The surface this nanobody covers, on an F5/8 type C domain-containing protein from Stentor coeruleus, combines strands and loops, with exposed aromatic rings among polar and charged groups. The starting design meets it through CDR1 and CDR3.

Target: MYLPKKCLAIGNTCVNNYYYQVKSFDVKPWPPDRGKNITIDMGGVFHQSVTVADIGIGQSINNQSWKYSTVTVNQAFSNGESHTFSTAIPAGSDPGSYYIQYSLKGLSDIFIACWSFEYQLS

Starting nanobody: QVQLQESGGGLVQAGGSLRLSCAASGRTDNILNMGWFRQAPGKEREFVTAIRPGDGRTNYADSVKGRFTISRDNAKNTAYLQMNSLKPEDTAVYYCAGAELIMTRKAEDFKYWGQGTQVTVSS

Predicted complex (target, then binder):
């Protein structure tokens, strides 16, 4: 039996979305272009009042050791609040397999949200 | 904030089997990837296997593929390593490890480490 597909988000959650329910996850351009930036837009709704300290961005190329960077947010959000987090990063300049882990980190280094996706550059 | 405790090591003859366990406690929801490294005397710590708690996807070093099987019991926050057809080359201290990254084989990417358990395979 074939079921109609709903609009599939790029990638998948890497944690339970206890604090922030991801409603959309867009990466543009898709597929990414080598040597150019991609823009990550993660939209969703907070289900608890929580402070987002940082956006964490991990990248692994060809299954090598991960590189990790952060974007400071340091903003409190209320239960029921909708918010879209938008971040531009380089897609990469080397050919290969890329994994990206995009996360919201709270105080005490908790995962508020985590989304991962992958792409190839040729 | 995460504690890992290995068990199940010991002495076994070549061709035998052992089962290792790694129990995780504390903030276990931060563990996105969990597995084992091993270190023989005079060698660097090397990747053996890992499992993603979220979806059960597994990853094996070529040297153990087909002989070792990793599994997980979500209710107990425990990973298991079934080691079959053991060889003297498998002799090492086996370290349970956990990462906050969904995919890695590199020791420097693992944040949480157990104390290690000795596995010795005699000829």
């Amino acid at each position: 039996m074939y079921l109609p597909k709903k609009c599939l988000a790029i990638g998948n959650t890497c944690v339970n979305n206890y604090y922030y329910q991801v409603k959309s996850f867009d990466v543009k351009p898709w597929p990414p272009d080598r040597g150019k930036n991609i823009t990550i837009d993660m939209g969703g709704v907070f289900h608890q009042s929580v402070t987002v300290a940082d956006i964490g961005i991990g990248q692994s190329i060809n299954n090598q050791s991960w590189k990790y960077s952060t974007v400071t947010v340091n903003q409190a959000f209320s239960n029921g609040e909708s918010h879209t987090f938008s971040t531009a990063i380089p897609a990469g300049s080397d050919p290969g397999s890329y994994y990206i882990q995009y996360s919201l980190k709270g105080l005490s280094d908790i995962f508020i949200a985590c989304w991962s996706f992958e792409y190839q550059l040729s | 904030q995460v504690q890992l405790q290995e068990s199940g090591g010991g002495l076994v003859q070549a061709g035998g089997s052992l089962r290792l366990s790694c129990a995780a406690s504390g903030r276990t929801d931060n563990i996105l990837n969990m597995g084992w490294f091993r270190q023989a005397p005079g060698k660097e710590r090397e990747f053996v296997t890992a499992i993603r708690p979220g979806d059960g996807r597994t990853n094996y070093a070529d040297s153990v593929k087909g002989r070792f099987t990793i599994s997980r019991d979500n209710a107990k926050n425990t990973a298991y390593l079934q080691m079959n057809s053991l060889k003297p080359e498998d002799t090492a201290v086996y370290y349970c490890a956990g990462a906050e990254l969904i995919m890695t084989r590199k020791a420097e990417d693992f944040k949480y480490w157990g104390q290690g358990t000795q596995v010795t395979v005699s000829s």

Numbering runs sequentially along each chain rather than by an antibody scheme. All structures and outcomes here are model predictions, and experiments might disagree.

## Position 104

What does Thr104Ala do, in CDR3, where threonine grazes target Trp66? The candidate ranks level with the starting design, which stays. Alanine makes no lasting contact, suggesting that the threonine contributes little.

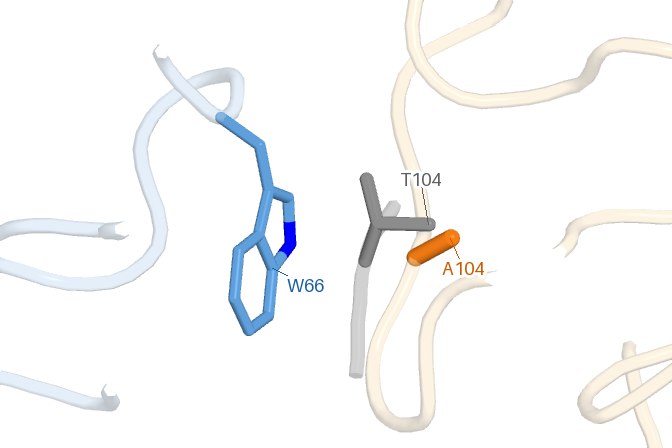
Thr104Ala beside target Trp66, with the old side chain gray, the new one orange and target residues blue. Throughout, dashed lines are the polar contacts of just the one model drawn; the discussion ignores those that don't recur across predictions.

## Positions 30 and 111

How does Asn30Tyr/Lys111Leu fare? In CDR1, Asn30 hydrogen-bonds to the target's Asp109 backbone and rests on its Phe111; in CDR3, Lys111 forms a salt bridge with target Asp109. The candidate ranks far lower, with no reliable placement on the target. Losing these polar links may be responsible, but the edits cannot be judged separately.

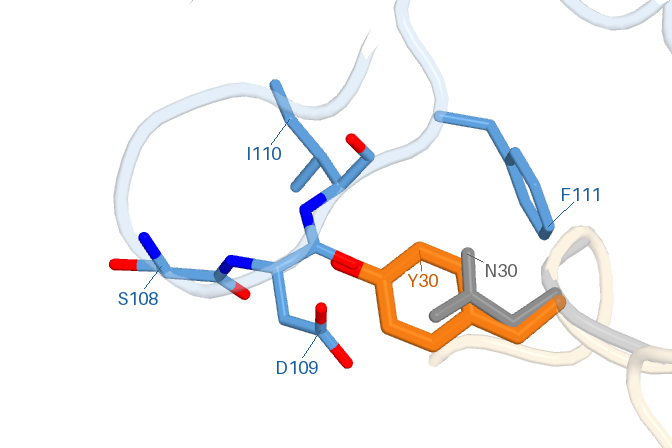
Asn30Tyr, overlaid on the earlier pose, near target Asp109 and Phe111.

## Positions 29 and 104

What about Asp29Arg/Thr104Val, where CDR1's Asp29 has no lasting contact and Thr104 skims target Trp66? The ranking falls far lower. No dependable pose emerges, and the sparse original contacts do not explain why.

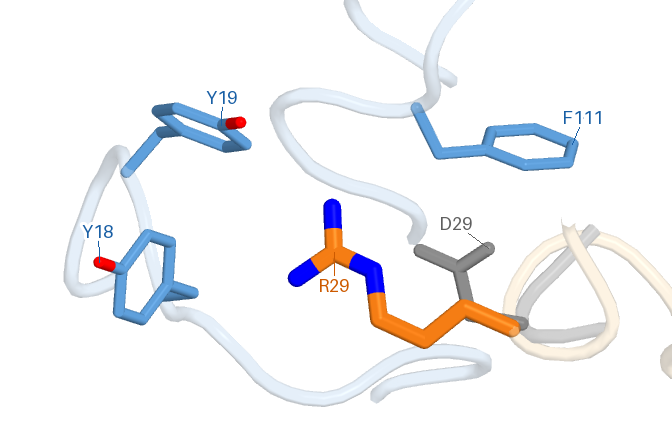
Asp29Arg, overlaid on the earlier pose, near target Tyr18, Tyr19 and Phe111.

## Positions 103 and 106

What follows from Met103Arg/Lys106Tyr in CDR3? The Met103 backbone bonds to target Trp66, and Lys106 leans on target Gln64. This candidate ranks higher and becomes the best design so far. Arg103 keeps the backbone bond, hydrogen-bonds to target Asn63 and lies against Tyr99. Tyr106 bonds to the target's Asn63 backbone and covers Gln64 and Ser65. Both combine broad surfaces with hydrogen-bond donors, which plausibly suits this polar loop, though neither is tested alone.

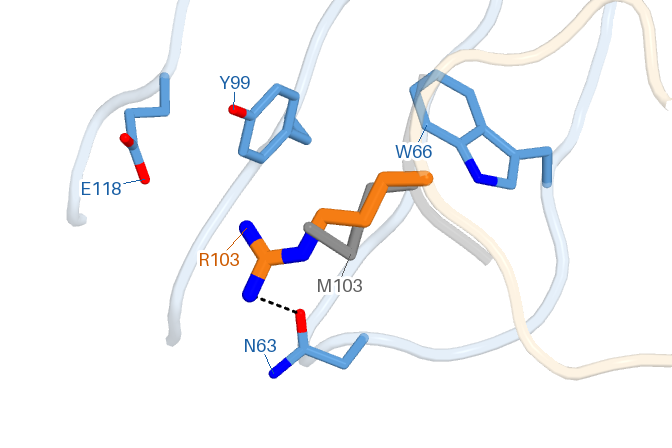
Met103Arg among target Asn63, Trp66 and Tyr99.

## Position 101

And Leu101Phe, where the CDR3 leucine sits against target Trp66? It ranks higher and is carried forward. Phenylalanine touches both Trp66 and Tyr68, so a ring probably fills this aromatic patch better. Binder Asn30 also gains packing and a backbone hydrogen bond at target Phe111.

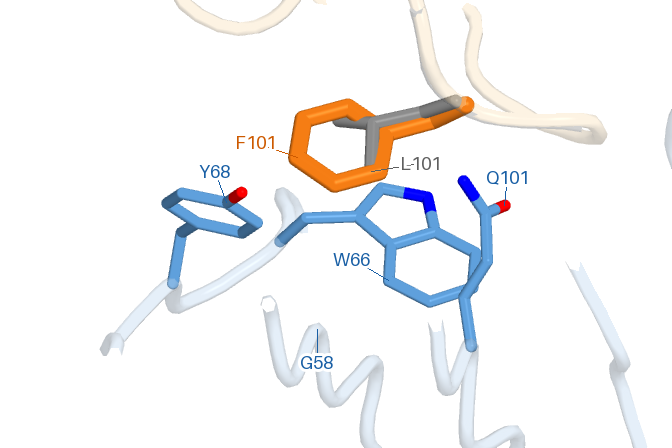
Leu101Phe beside target Trp66 and Tyr68.

## Position 109

What happens with Asp109Ser? The binder's aspartate, in CDR3, lies against target Ser65 and Trp66 and bonds to the Trp66 backbone. The result ranks far lower than the best design so far. Serine keeps the bond but loses the packing, and binder Tyr106 loses its bond to target Asn63. The hydrogen bond alone seems insufficient.

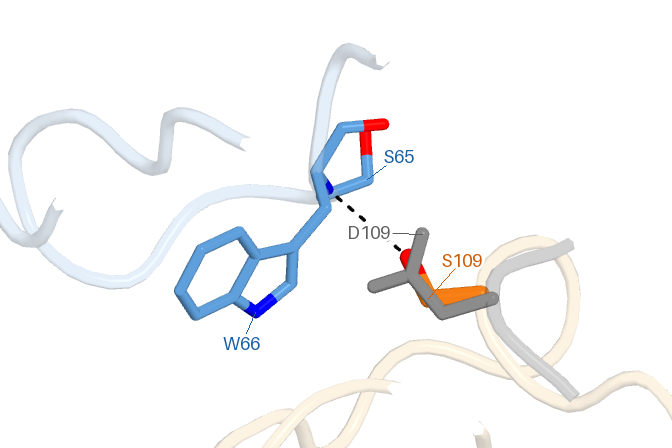
Asp109Ser beside target Ser65 and Trp66.

## Position 32

How does Leu32Phe compare, in CDR1, where leucine touches target Cys14 and Phe111? The ranking hardly moves, so leucine stays. The ring additionally reaches target Val15, Gln101 and Cys114, but binder Arg27 and Asn30 lose hydrogen bonds and Glu100 loses its salt bridge. Gains and losses may cancel.

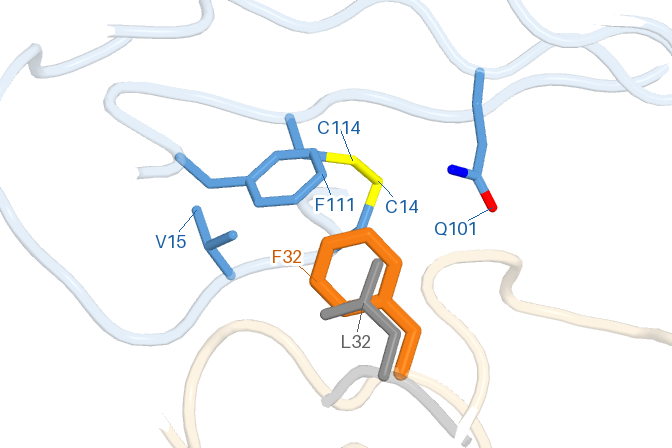
Leu32Phe among target Cys14, Val15, Gln101, Phe111 and Cys114.

## Positions 29 and 101

Where does Asp29Met/Phe101Leu land? Asp29 now brushes target Phe111, while Phe101 contacts Trp66 and Tyr68. It ranks far lower and has no convincing pose. The edit at 101 undoes an earlier gain, but leucine there previously allowed a pose, so Asp29Met may contribute.

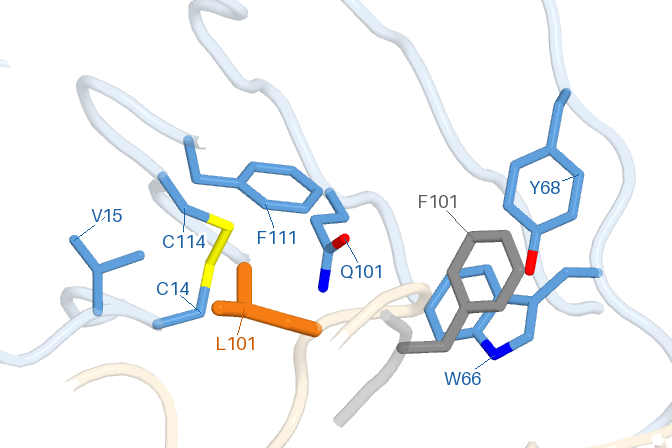
Phe101Leu near target Trp66, Tyr68 and Gln101.

## Positions 101 and 103

What comes of Phe101Ile/Arg103Ile? Phe101 meets target Trp66 and Tyr68, while Arg103's side chain bonds to Asn63 and Tyr99. The pair ranks lower. Both isoleucines keep their packing partners, but those side-chain bonds disappear, as does binder Asn30's bond to target Phe111. Lost polar links, the missing ring or both could account for it.

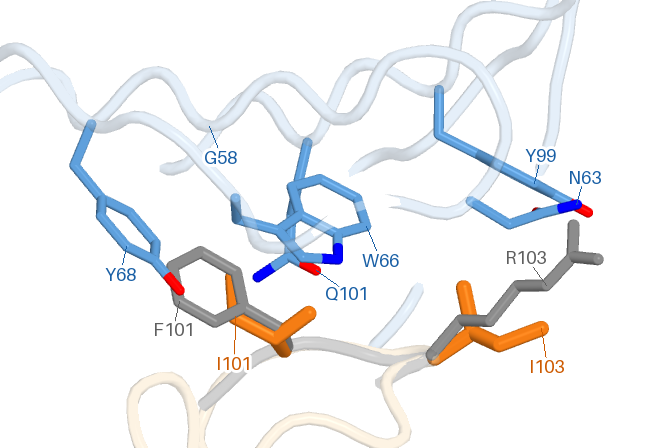
Phe101Ile/Arg103Ile among target Asn63, Trp66, Tyr68 and Tyr99.

## Positions 27 and 101

What about Arg27Trp/Phe101Gly? CDR1's Arg27 bonds to the target's Ser108 backbone and rests on Ser108 and Ile110; Phe101 covers Trp66 and Tyr68. The candidate comes out far lower in the ranking. Tryptophan touches target Tyr19 and Ile110 without the bond, and glycine only grazes Tyr68 and Gln101. Emptying the aromatic patch is probably costly, though either edit could contribute.

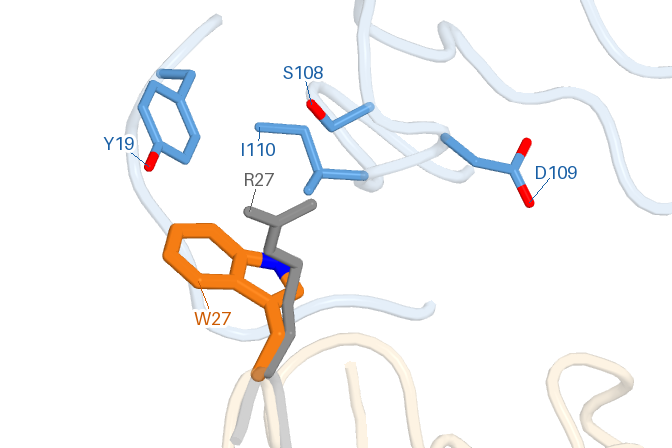
Arg27Trp near target Tyr19, Ser108 and Ile110.

## Position 109, threonine

How does Asp109Thr affect the binder's contacts with target Ser65 and Trp66? It ranks far lower. Threonine touches only Trp66 and makes no hydrogen bond, while binder Glu108 slips off Ser65 and Asn30 loses its bond to target Phe111. Like serine, it seems unable to hold both loop residues.

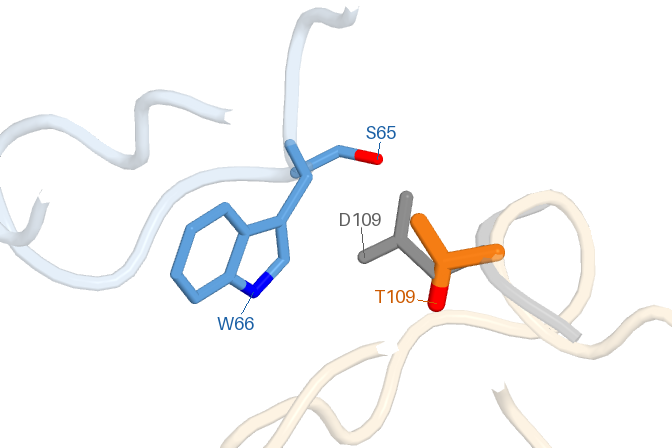
Asp109Thr beside target Ser65 and Trp66.

## Positions 100 and 101

What does Glu100Asp/Phe101Leu bring? CDR3's Glu100 forms a salt bridge with target Lys105, bonds through its backbone to Gln101 and touches Phe111, close to the like-charged Asp109. Phe101 spans target Trp66 and Tyr68. This one ranks lower. Asp100 preserves glutamate's contacts, but Leu101 misses Tyr68 and binder Asn30 leaves target Phe111. Reversing the earlier gain at 101 may be explanation enough.

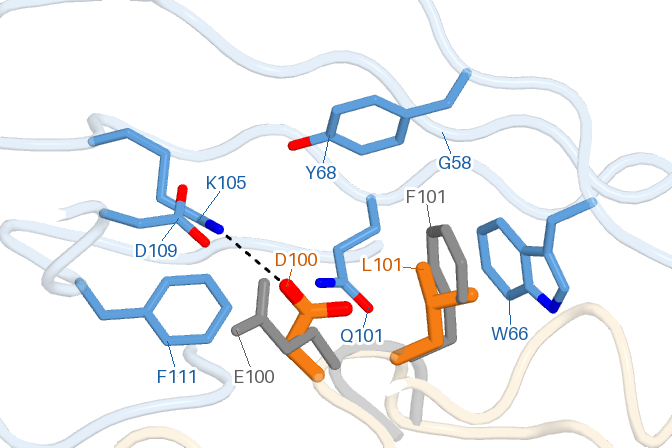
Glu100Asp/Phe101Leu among target Trp66, Tyr68, Gln101, Lys105 and Phe111.

## Positions 33 and 54

What of Asn33Leu/Gly54Leu, in CDR1 and CDR2 respectively, where neither original residue holds a contact? The candidate ranks higher, and both edits join the best design so far. Leu54 settles against target Thr13, Cys14 and Val15, while Leu33 stays clear. Burying this largely nonpolar stretch is a likely benefit, but an indirect effect of Leu33 remains possible.

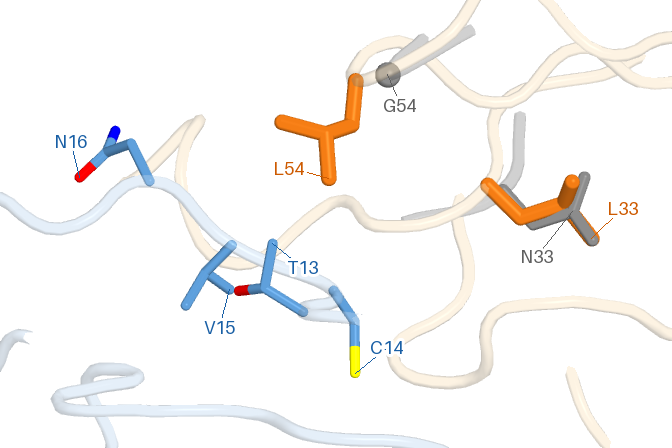
Asn33Leu/Gly54Leu with target Thr13, Cys14, Val15 and Asn16.

## Positions 27 and 109

How does Arg27Tyr/Asp109Tyr do? These binder residues bond to the backbones of target Ser108 and Trp66 respectively, and pack alongside. Together the edits rank lower. Tyr27 still touches target Ile110, and Tyr109 touches Ser65 and Trp66, but both bonds vanish, and binder Tyr106 and Glu108 lose loop contacts. The rings apparently cannot make up for these losses.

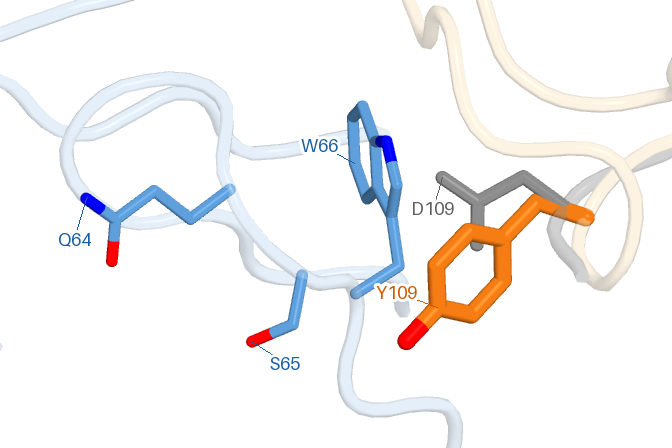
Asp109Tyr beside target Gln64, Ser65 and Trp66.

## Positions 101 and 102

What results from Phe101Ile/Ile102Arg? Phe101 lies on target Trp66 and Tyr68; Ile102 touches Cys14 and bonds through its backbone to Gln101. The ranking is lower. Those contacts persist, Ile101 also reaches target Gln101, and Arg102 adds bonds to Ser116 and the Thr13 backbone. The contacts leave the drop unexplained, though burying a charge or losing the ring could cost more than is gained.

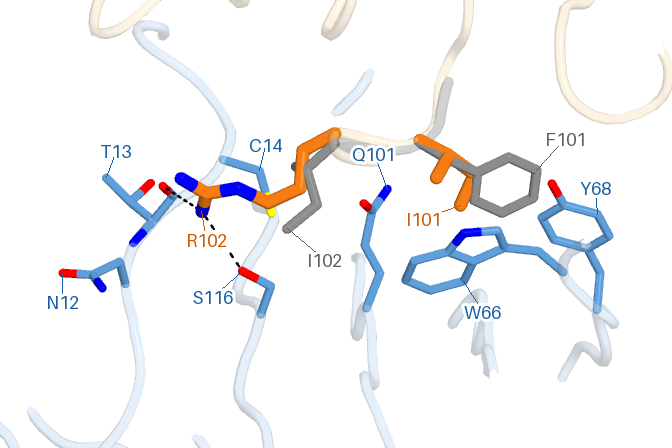
Phe101Ile/Ile102Arg among target Thr13, Cys14, Trp66, Tyr68 and Ser116.

## Position 102

And Ile102Leu, at the same contact with target Cys14 and Gln101? It ranks about equally and is not adopted. Leucine keeps both interactions, suggesting that either shape fits, although binder Tyr106 loses its bond to target Asn63 and binder Lys111 nears the like-charged target Lys105.

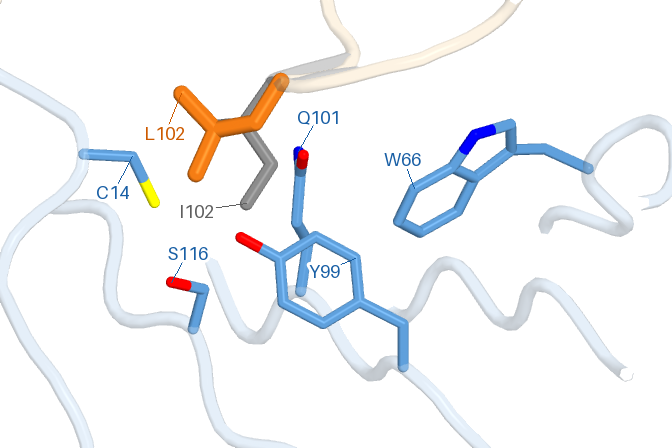
Ile102Leu near target Cys14, Gln101 and Ser116.

## What this target wants

The best design overall carries Asn33Leu/Gly54Leu/Leu101Phe/Met103Arg/Lys106Tyr. It ranks far higher than the start, with a confidently predicted interface.

Final nanobody: QVQLQESGGGLVQAGGSLRLSCAASGRTDNILLMGWFRQAPGKEREFVTAIRPLDGRTNYADSVKGRFTISRDNAKNTAYLQMNSLKPEDTAVYYCAGAEFIRTRYAEDFKYWGQGTQVTVSS

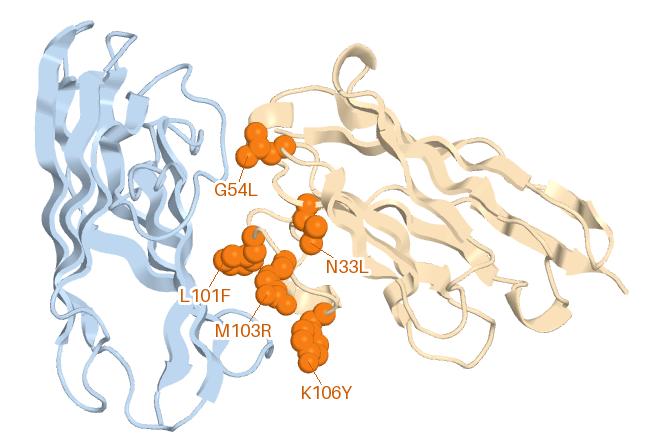
The final complex, target pale blue and binder pale orange, with changed side chains as orange spheres.

The predictions favor a CDR3 with phenylalanine at 101 against target Trp66 and Tyr68, isoleucine or leucine at 102 against Cys14, and the Arg103 and Tyr106 pair bonding to the Asn63 loop. Binder Asp109 is preferred for combining packing and hydrogen bonding at target Ser65 and Trp66. Leu54, introduced with Leu33, extends nonpolar coverage to target Thr13 through Val15.

The favored design also retains binder Arg27 and Asn30 as donors to the target backbone, Leu32 against target Cys14 and Phe111, and Glu100 and Lys111 opposite target Lys105 and Asp109. The predictions discourage serine or threonine at binder 109 and, less certainly because the edits come in pairs, shrinking Phe101, replacing Asp29 or trading polar links for bulk.